# Reading an Interface Mutation by Mutation: A Small Helical Binder on Enoyl-CoA Hydratase

## The target and its site

The target is a bacterial enoyl-CoA hydratase, or possibly one domain of it. Enzymes of this name add water across the double bond of enoyl-CoA molecules during fatty acid breakdown. The binder is a 65-residue miniprotein. Both the structures and the binding outcomes below were computed; nothing here was measured.

Target sequence: MTNGYVAFLLPRSWQEKMTARLDGGRFCHCELMFEQNDDGTWKTVSSLPKTGVRLRHVTLEGSHWVKVPVVVDADLCKAWYALHTGQNYDWLGLVTTKLPFINGHKGKWFCSELVAALLGLSNAGSYGIEDLYRYVKQ

Starting binder sequence: QRYRRFQSPEAQARLIESLLEQLARIVASGKVKDKALAEAILRIIMSRSPEHRETAREILEELRR

Predicted starting complex, target first:
């Protein structure tokens, strides 16, 4: 178990403001920051329409990011990522760029549904971004 | 005093069960290309959850066939 954050993005562009309006809330995007690296960046996972499920190493700094503390199991987050993308990161001392998925799950994920699933929430596919924020902020 | 954090035992169990369901489907397909990665994931699940250990072991045995 590790300390992490769910990071919620406040909209700035017209497209982002429309996304927030369609979601019914104040945010247009969210990401799970599940493990901090030695250099201070975070292993951060989300899903985007253009790329699908994505992991990156970032800090998500700036006033347009609202970060809510959570406790996560970083190793289970890595396992989830590997199973849903067919990519493995070197979290077990192994490095591989090819994974076993033939006809595996390639479903489209909204960012909030992905984060809800990684948090182990029941009915994760029903979470909008504002719904997720209200849940984690309680 | 309810946990607002999402790593309650129930939340972690749901995540583990979801991973096991996905692994079982993939292994049953017979088309696993990276058996070492699948095995590594199963071993993490076994270490995290004694209650899921037998299920993970069964999938691991099928993977190795």
């Amino acid at each position: 178990m590790t300390n992490g954050y769910v990071a919620f993005l406040l909209p700035r562009s017209w497209q982002e403001k429309m996304t927030a309006r369609l979601d019914g809330g104040r945010f247009c995007h969210c990401e799970l920051m599940f493990e901090q690296n030695d250099d201070g960046t975070w292993k951060t996972v989300s899903s985007l329409p253009k790329t699908g499920v994505r992991l990156r190493h970032v800090t998500l700094e700036g006033s347009h990011w609202v970060k809510v503390p959570v406790v996560v199991d970083a190793d289970l987050c890595k396992a989830w990522y590997a199973l849903h993308t067919g990519q493995n990161y070197d979290w077990l001392g192994l490095v591989t760029t090819k994974l076993p998925f033939i006809n595996g799950h390639k479903g489209k994920w909204f960012c909030s549904e992905l984060v809800a699933a990684l948090l182990g929430l029941s009915n994760a596919g029903s979470y909008g971004i504002e719904d997720l924020y209200r849940y984690v902020k309680q | 005093q309810r946990y607002r954090r999402f790593q309650s035992p129930e939340a972690q169990a749901r995540l583990i069960e979801s991973l096991l369901e996905q692994l079982a489907r993939i292994v049953a397909s017979g088309k696993v290309k990276d058996k070492a990665l699948a095995e590594a994931i199963l071993r993490i699940i076994m270490s995290r959850s004694p209650e899921h250990r037998e299920t993970a072991r069964e999938i691991l045995e099928e993977l190795r066939r």

The site on the target combined greasy and polar surface. Its helices offered Leu76, Ala79, Trp80, Leu83 and Leu118, and a strand added Val70, Val71 and Val72. Around these lay the acidic residues Asp73 and Asp75, the polar His84, and a loop running through Gly120 and Ser122. The target's chain end, near Gln138, lay at one edge.

The binder met this surface with an opening loop and two helices. In the loop, Arg4 reached target Gln138 and Phe6 packed against Val70, Tyr135 and Val136. Helix 1 carried most of the contacts, with Leu15, Ile16, Leu19 and Leu23 on the target's greasy helices and Gln12 hydrogen bonded to Asp73. Helix 2 added Ile41 against Ala79, and Arg48 in salt bridges with Asp73 and Asp75. This was the first working design, the one each change was judged against until something replaced it.

## The opening loop and the middle of helix 1

The first design carried three loop mutations, Arg4→Leu, Val32→Ile and Asp34→Ser. It came out behind in the prediction, and the working design stayed as it was. Arg4 had packed on target Gln138 and hydrogen bonded to its backbone, while Leu4 held no steady contact. Asp34 had lightly touched Lys98, Leu99 and Pro100, and Ser34 did not; residue 32 was clear of the target throughout. Losing polar or charged side chains may have cost something, but the three mutations cannot be separated.

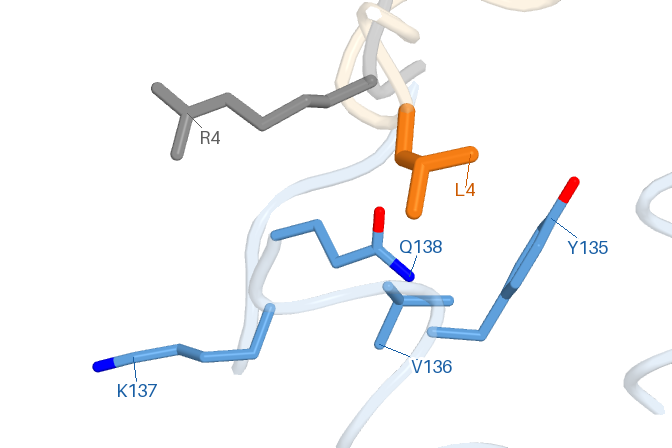
Close-up of Arg4→Leu near target residues Tyr135, Val136, Lys137 and Gln138, with the old side chain in gray, the new one in orange and the target's residues in blue. In every panel, a dashed line is a polar contact in that particular model; only those that persist from model to model count as bonds in the text.

The next design changed one helix 1 residue, Leu19→Ile. Computed binding went up, and this became the working design. Leu19 had packed on Ala79, Trp80 and Leu83; Ile19 packed on Leu76 and Trp80. The binder's pose shifted too, bringing Leu15 onto Trp80 and Gln22 onto His84. Both side chains are greasy and similar in size, so the gain may owe more to the shift than to the new side chain itself.

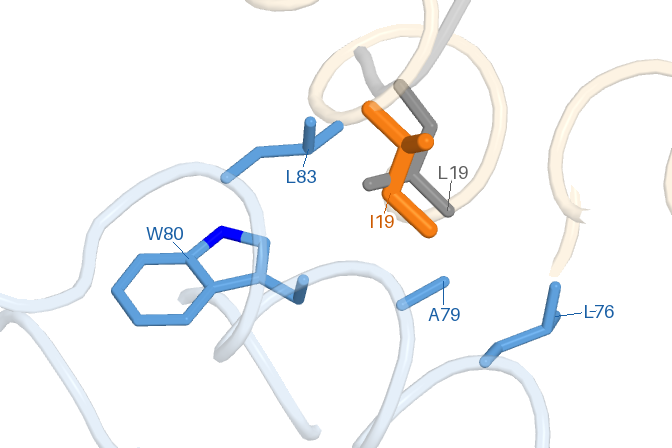
Close-up of Leu19→Ile with target residues Leu76, Ala79, Trp80 and Leu83.

Further along helix 1, Arg25→Glu was tried alone. The mutation was predicted to be harmful and was not kept. Neither Arg25 nor Glu25 had a steady target contact, yet the pose moved. Phe6 gained Val136 and Ile19 gained Leu83, while Gln22 lost its hydrogen bond to the backbone of Leu83 and Ile26 lost its packing there. With no direct contact at residue 25, the cause remains open.

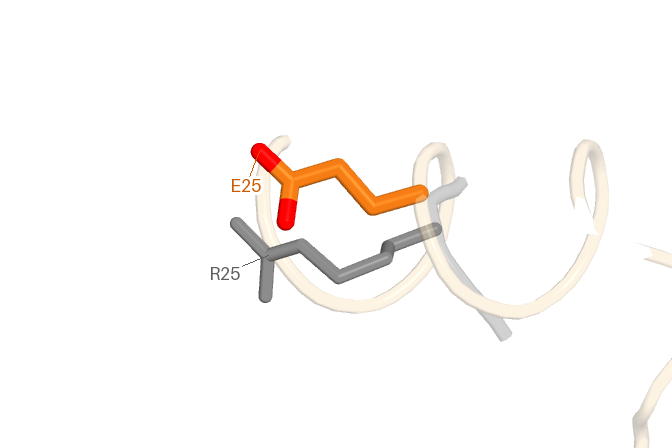
Close-up of Arg25→Glu, where no target residue is close enough to be drawn.

## The acidic corner and the greasy face of helix 1

A paired design joined Gln7→Leu in the loop to Arg48→Lys on helix 2. Computed binding was essentially unchanged, so the working design stayed. Residue 7 moved its packing from Val71 to Met1 of the target. Lys48 kept the salt bridges to Asp73 and Asp75 and also packed on Leu76, as might be expected when one positive side chain replaces another. The pose shifted, and Arg4 lost Gln138 while Gln22 lost its hydrogen bond to Leu83.

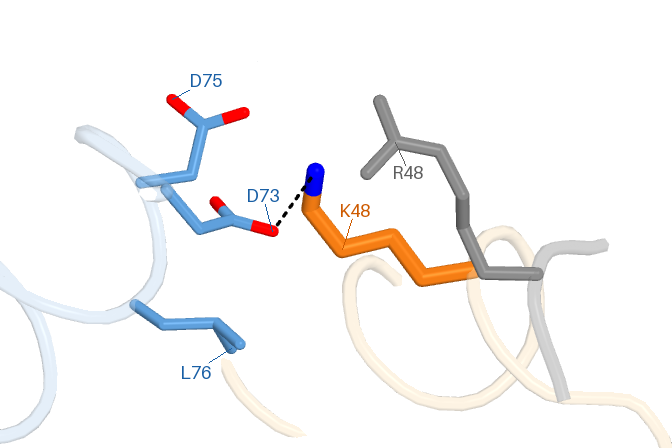
Close-up of Arg48→Lys with target residues Asp73, Asp75 and Leu76.

Another design combined Leu15→Trp on helix 1 with Ile45→Lys and Arg48→Ala on helix 2. It fell far behind in the prediction and was dropped. Leu15 had packed on Leu76, Trp80 and Leu118, Ile45 had lightly touched Leu76, and Arg48 had held its salt bridges to Asp73 and Asp75. The model could not place the new binder reliably, so there are no new contacts to compare. Alanine cannot form a salt bridge, which may be part of the loss, but this trio does not show how much.

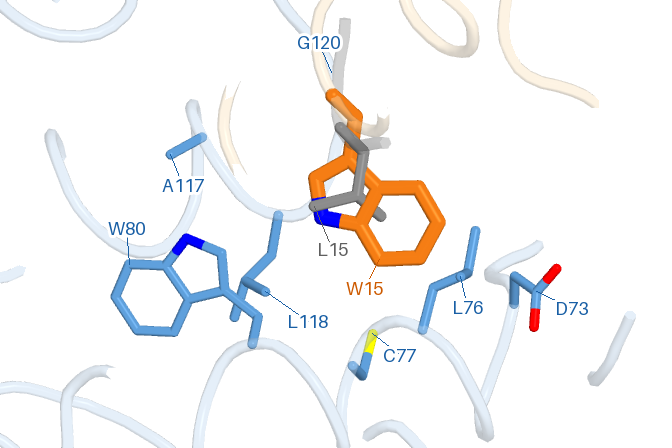
Close-up of Leu15→Trp, with the variant laid onto the earlier design's pose, beside target residues including Leu76, Trp80 and Leu118.

The following design changed Phe6→Arg in the loop, with Gln22→Glu and Ile26→Leu on helix 1. It was expected to reduce affinity greatly, and the working design was retained. Phe6 had packed on Met1, Val71, Val72 and Leu119; Arg6 found no steady partner. Glu22 lost the hydrogen bond to the backbone of Leu83 and only grazed Leu83 and His84, while residue 26 moved from Leu83 to Ile102. New contacts with Phe101, from Val32 and the backbone of Lys33, did not make up the difference. A charged arginine is probably a poor replacement for phenylalanine on so greasy a patch, though the blame may be shared.

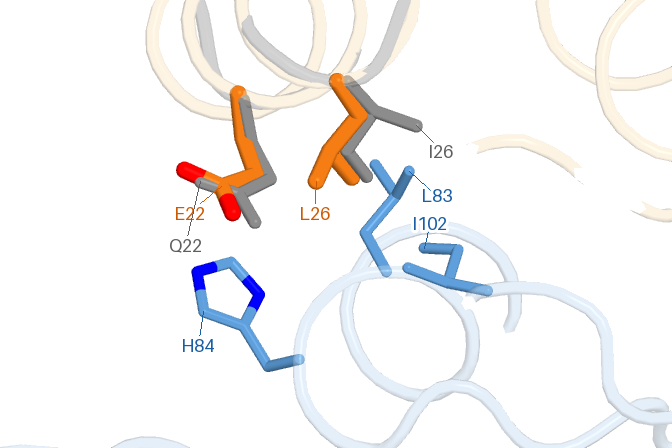
Close-up of Gln22→Glu and Ile26→Leu, with the old binder laid onto the new pose, near target residues Leu83, His84 and Ile102.

## The small and polar positions of helix 1

Ala11→Gly, near the start of helix 1, was tested alone. It came out behind in the prediction and was not carried forward. Ala11 had packed on target Gly120, which Gly11 only grazed, plausibly because glycine has no side chain to fill the space. Phe6 gained Val70 and Val136, and Gln7 gained Val72, but Gln22 and Ile26 both lost their hold on Leu83.

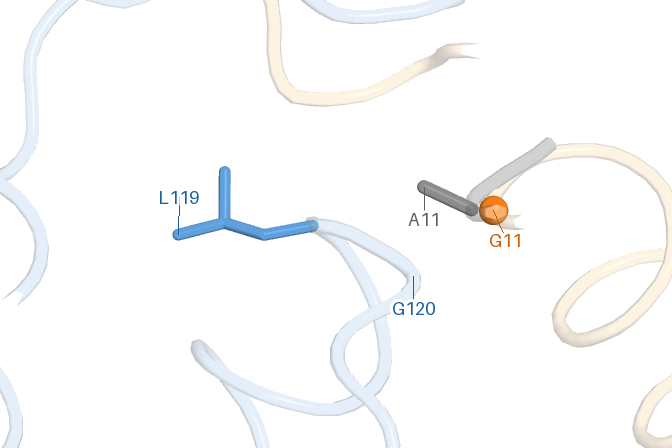
Close-up of Ala11→Gly with target residues Leu119 and Gly120.

Next came Phe6→Leu, Ile16→Tyr and Gln22→Val together. Computed binding went down sharply, leaving the working design in place. Before the change, Phe6 covered Met1, Val71, Val72 and Leu119, Ile16 packed on Leu76, and Gln22 hydrogen bonded to the backbone of Leu83. No trustworthy pose emerged afterwards. Valine's side chain cannot hydrogen bond, so that link was probably lost, but the contributions of the three cannot be told apart.

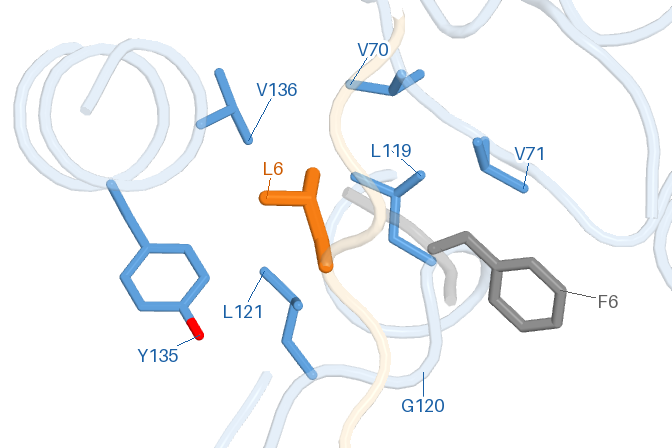
Close-up of Phe6→Leu near target residues including Val70, Val71, Leu119 and Val136.

A related design used Phe6→Arg, Ile16→Thr and Gln22→Glu. This set was predicted to be strongly harmful, and it was set aside. Arg6 kept only a slight touch on Val71, and Thr16 only a slight one on Leu76. Glu22 still packed on His84 but lost both its hydrogen bond and its packing at Leu83. Leu15 also came away from Trp80. The more polar side chains at 6 and 16 may suit this greasy surface poorly, although the design does not weigh one against the other.

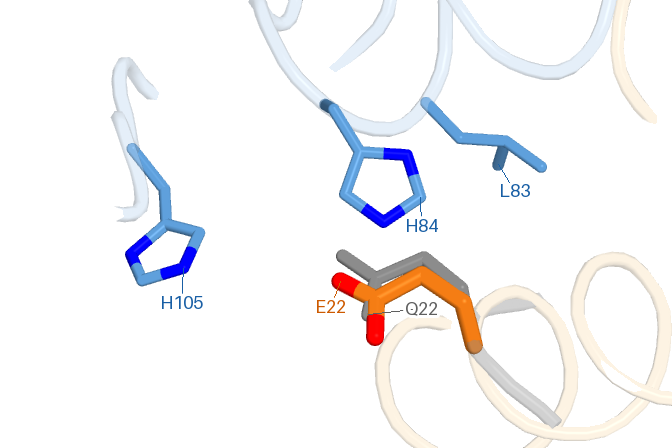
Close-up of Gln22→Glu, with the old binder laid onto the new pose, near target residues Leu83, His84 and His105.

Leu15→Trp then appeared by itself. It was expected to reduce affinity by a wide margin, and the working design did not change. Leu15 had packed on Leu76, Trp80 and Leu118; with Trp15, no dependable pose was found. Tryptophan is much larger than leucine, and the space here may not admit it. As a single mutation, this one shows that the swap was enough to cause a large predicted loss.

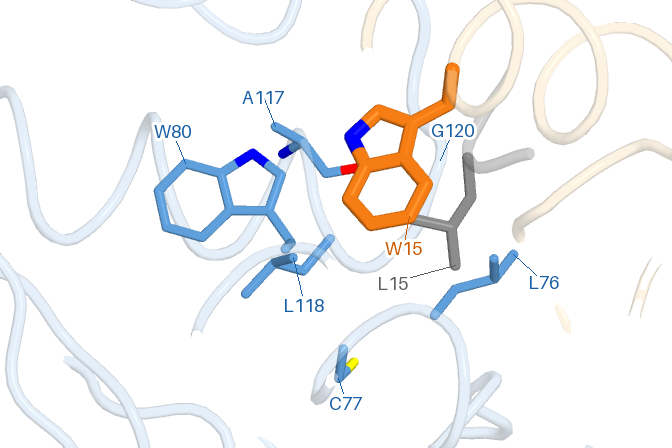
Close-up of Leu15→Trp with target residues including Leu76, Trp80, Ala117 and Leu118.

## The chain-end contact and the polar rim

The next design paired Arg4→Pro in the loop with Gln22→Arg on helix 1. The pair was predicted to be harmless, with no real change, and the working design stayed. Pro4 gave up the packing on Gln138. Arg22 kept the hydrogen bond to the backbone of Leu83 and the packing on Leu83 and His84, as a long polar side chain plausibly can. Elsewhere Phe6 gained Val70 and Val136, while Ile26 and Ile41 lost Leu83.

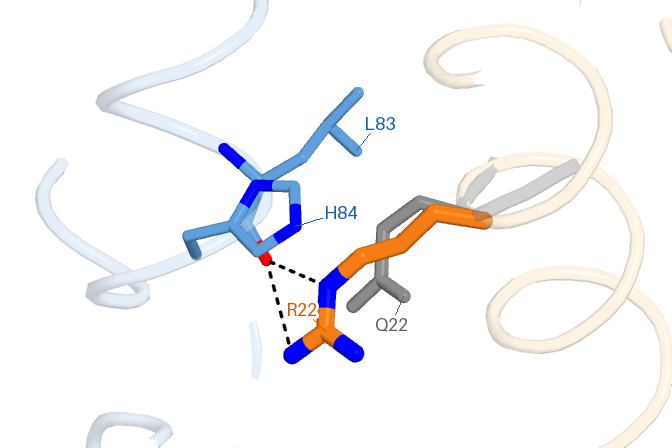
Close-up of Gln22→Arg, with the old binder laid onto the new pose, near target residues Leu83 and His84.

Gln12→Glu was a single mutation on helix 1. Computed binding went down, and the mutation was not kept. Gln12 had hydrogen bonded to Asp73 and packed on Leu76. Glu12 kept Leu76 and added Met1, but its negative charge now sat close to that of Asp73, and repulsion between the two is a likely reason for the loss. Tyr3 gained Lys137, while Arg4 lost Gln138.

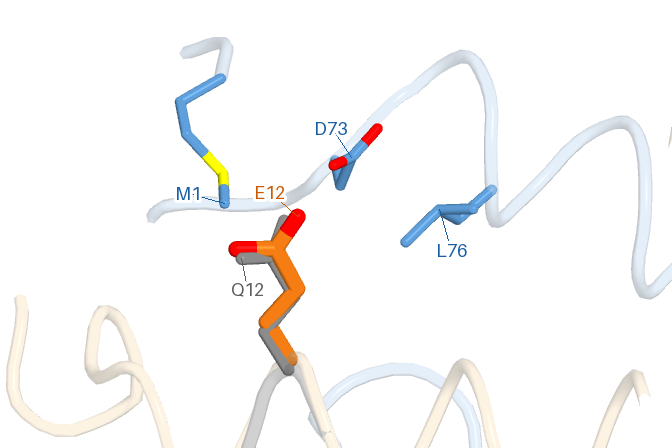
Close-up of Gln12→Glu with target residues Met1, Asp73 and Leu76.

Three mutations followed at once: Ile19→Val, Ile26→Arg and Arg48→His. The design came out far behind in the prediction and was discarded. Ile19 had packed on Leu76 and Trp80, Ile26 on Leu83, and Arg48 had bridged Asp73 and Asp75. The new binder could not be placed with confidence. A charge at position 26, where a greasy side chain had met Leu83, is one plausible problem among three.

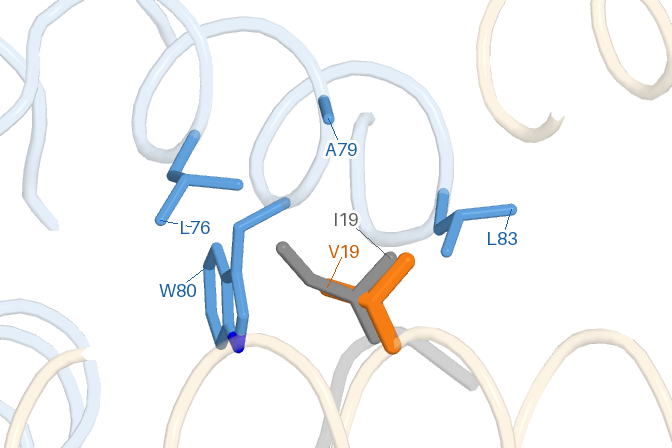
Close-up of Ile19→Val with target residues Leu76, Ala79, Trp80 and Leu83.

Another triple design brought in Gln12→Asp and Leu23→Phe on helix 1 and Ile41→Gln on helix 2. It was predicted to be severely harmful, so the working design held. Gln12 had bonded to Asp73, Leu23 had packed on Leu83, and Ile41 on Ala79 and Leu83. Again the model gave no reliable pose. Asp12 would bring a negative charge towards Asp73, a possible contributor, but the other two mutations may matter as much.

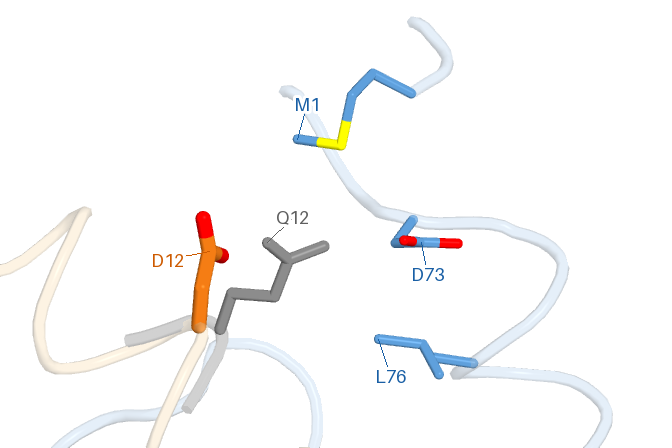
Close-up of Gln12→Asp, with the variant laid onto the earlier design's pose, near target residues Met1, Asp73 and Leu76.

## Both helices and the strand edge

Gln22→Arg and Arg48→Lys were next combined. This design came out ahead in the prediction and became the working design. Arg22 kept its hydrogen bond to the backbone of Leu83 and its packing on Leu83 and His84. Lys48 kept both salt bridges and added packing on Leu76. Ile19 gained Leu83, Ile26 moved from Leu83 to Ile102, and the backbone of Lys31 bonded with that of Asn103, while Arg4 lost Gln138. Positive charge near Asp73 and Asp75 was preserved, which fits the result, but how the gain divides between the two mutations is unknown.

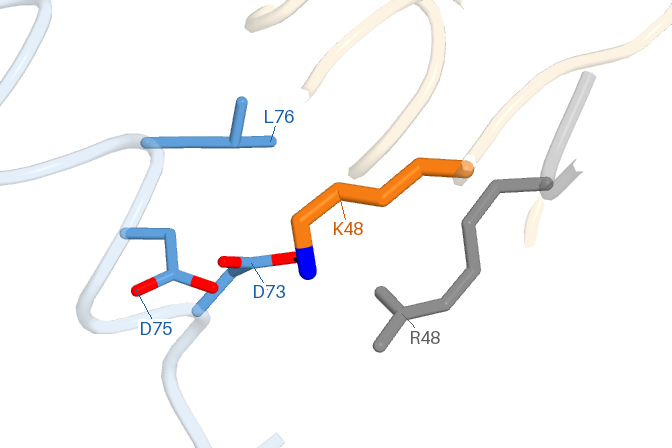
Close-up of Arg48→Lys with target residues Asp73, Asp75 and Leu76.

On that new background came Gln7→Leu in the loop with Leu37→Glu and Ile44→Leu on helix 2. The trio was expected to enhance affinity, and it too was carried forward. Residue 7 went from packing on Met1 to packing on Val71, Val72 and Asp73. Leu37 had packed on Asn88 and Phe101, whereas Glu37 barely met Ala82. Leu44 packed on Asp75, which Ile44 had only brushed. Ile41 gained Leu83, though Ile19 lost it. Greasy Leu7 against two valines is a reasonable source of benefit, but the design does not isolate it.

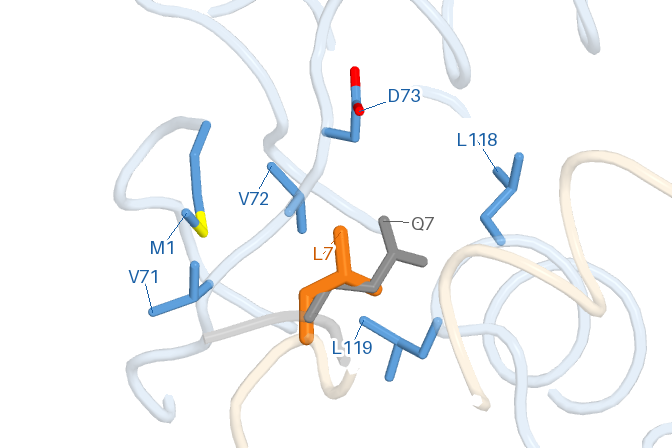
Close-up of Gln7→Leu with target residues including Met1, Val71, Val72 and Asp73.

The next design held Arg4→Gln in the loop with Arg14→Leu and Leu23→Ile on helix 1. Computed binding barely moved, and the working design was kept. Gln4 packed on Val70 and Val71 and hydrogen bonded to the backbone of Val71, and its own backbone bonded with that of Val136. Leu14 lost Arg14's hydrogen bond to the backbone of Gly120, as its greasy side chain must, but still packed on Gly120 and Ser122. Ile23 stayed on Leu83. Gains at residue 4 may have offset the loss at 14.

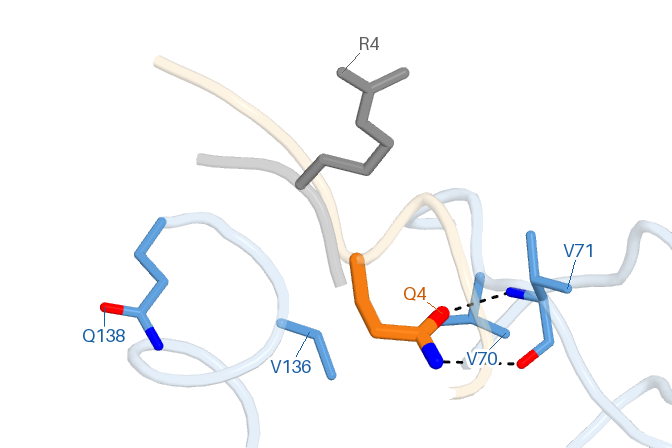
Close-up of Arg4→Gln with target residues Val70, Val71, Val136 and Gln138.

Arg4→Pro returned, this time alone. It was predicted to be harmless, neither better nor worse, and was not adopted. Arg4 had no steady contact in this working design, while Pro4 packed on Gln138. That added contact made no visible difference, and the contacts do not say why.

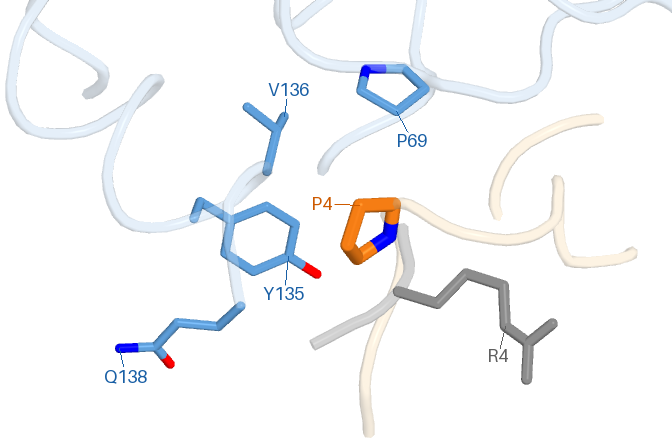
Close-up of Arg4→Pro with target residues Pro69, Tyr135, Val136 and Gln138.

## The whole interface

The best design overall was therefore the one carrying Gln7→Leu, Leu19→Ile, Gln22→Arg, Leu37→Glu, Ile44→Leu and Arg48→Lys. Its computed binding was far better than that of the starting design, and its predicted interface was confident.

Best binder sequence: QRYRRFLSPEAQARLIESILERLARIVASGKVKDKAEAEAILRLIMSKSPEHRETAREILEELRR

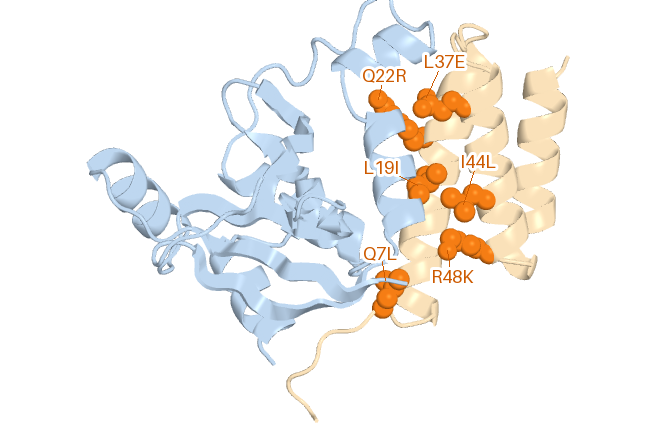
The whole complex, with the target in pale blue, the binder in pale orange and the side chains that differ from the start as orange spheres.

## What this target wants from a binder

The predictions favor a greasy stripe along helix 1, set against Leu76, Trp80, Leu83 and Leu118 of the target. Leucine suits position 15, where tryptophan alone was costly. Isoleucine was preferred to leucine at 19. Keeping greasy residues at 16, 23, 26 and 41 is sensible, though their replacements were tested only in company; at 23, isoleucine seemed as acceptable as leucine.

Around that stripe, polarity and charge need matching. Position 12 favors neutral glutamine beside Asp73, and glutamate there was predicted to hurt. Position 48 favors a positive side chain, lysine or arginine, facing Asp73 and Asp75; alanine and histidine appeared only in designs that lost heavily. Position 22 favors a side chain that can hydrogen bond to the backbone of Leu83, and arginine did this well, whereas glutamate and valine occurred only in losing groups.

In the loop, phenylalanine is the safer choice at position 6, since every design that replaced it fell far behind, always with other mutations present. Leucine at 7 is promising against Val71 and Val72, with its share of the gain unproven. Position 4 looks forgiving, as proline and glutamine made little difference. Alanine at 11 is worth keeping beside Gly120, and so is arginine at 25, even though it touches nothing.

The predictions advise against oversized side chains at 15, negative charge near Asp73, and charge in place of grease.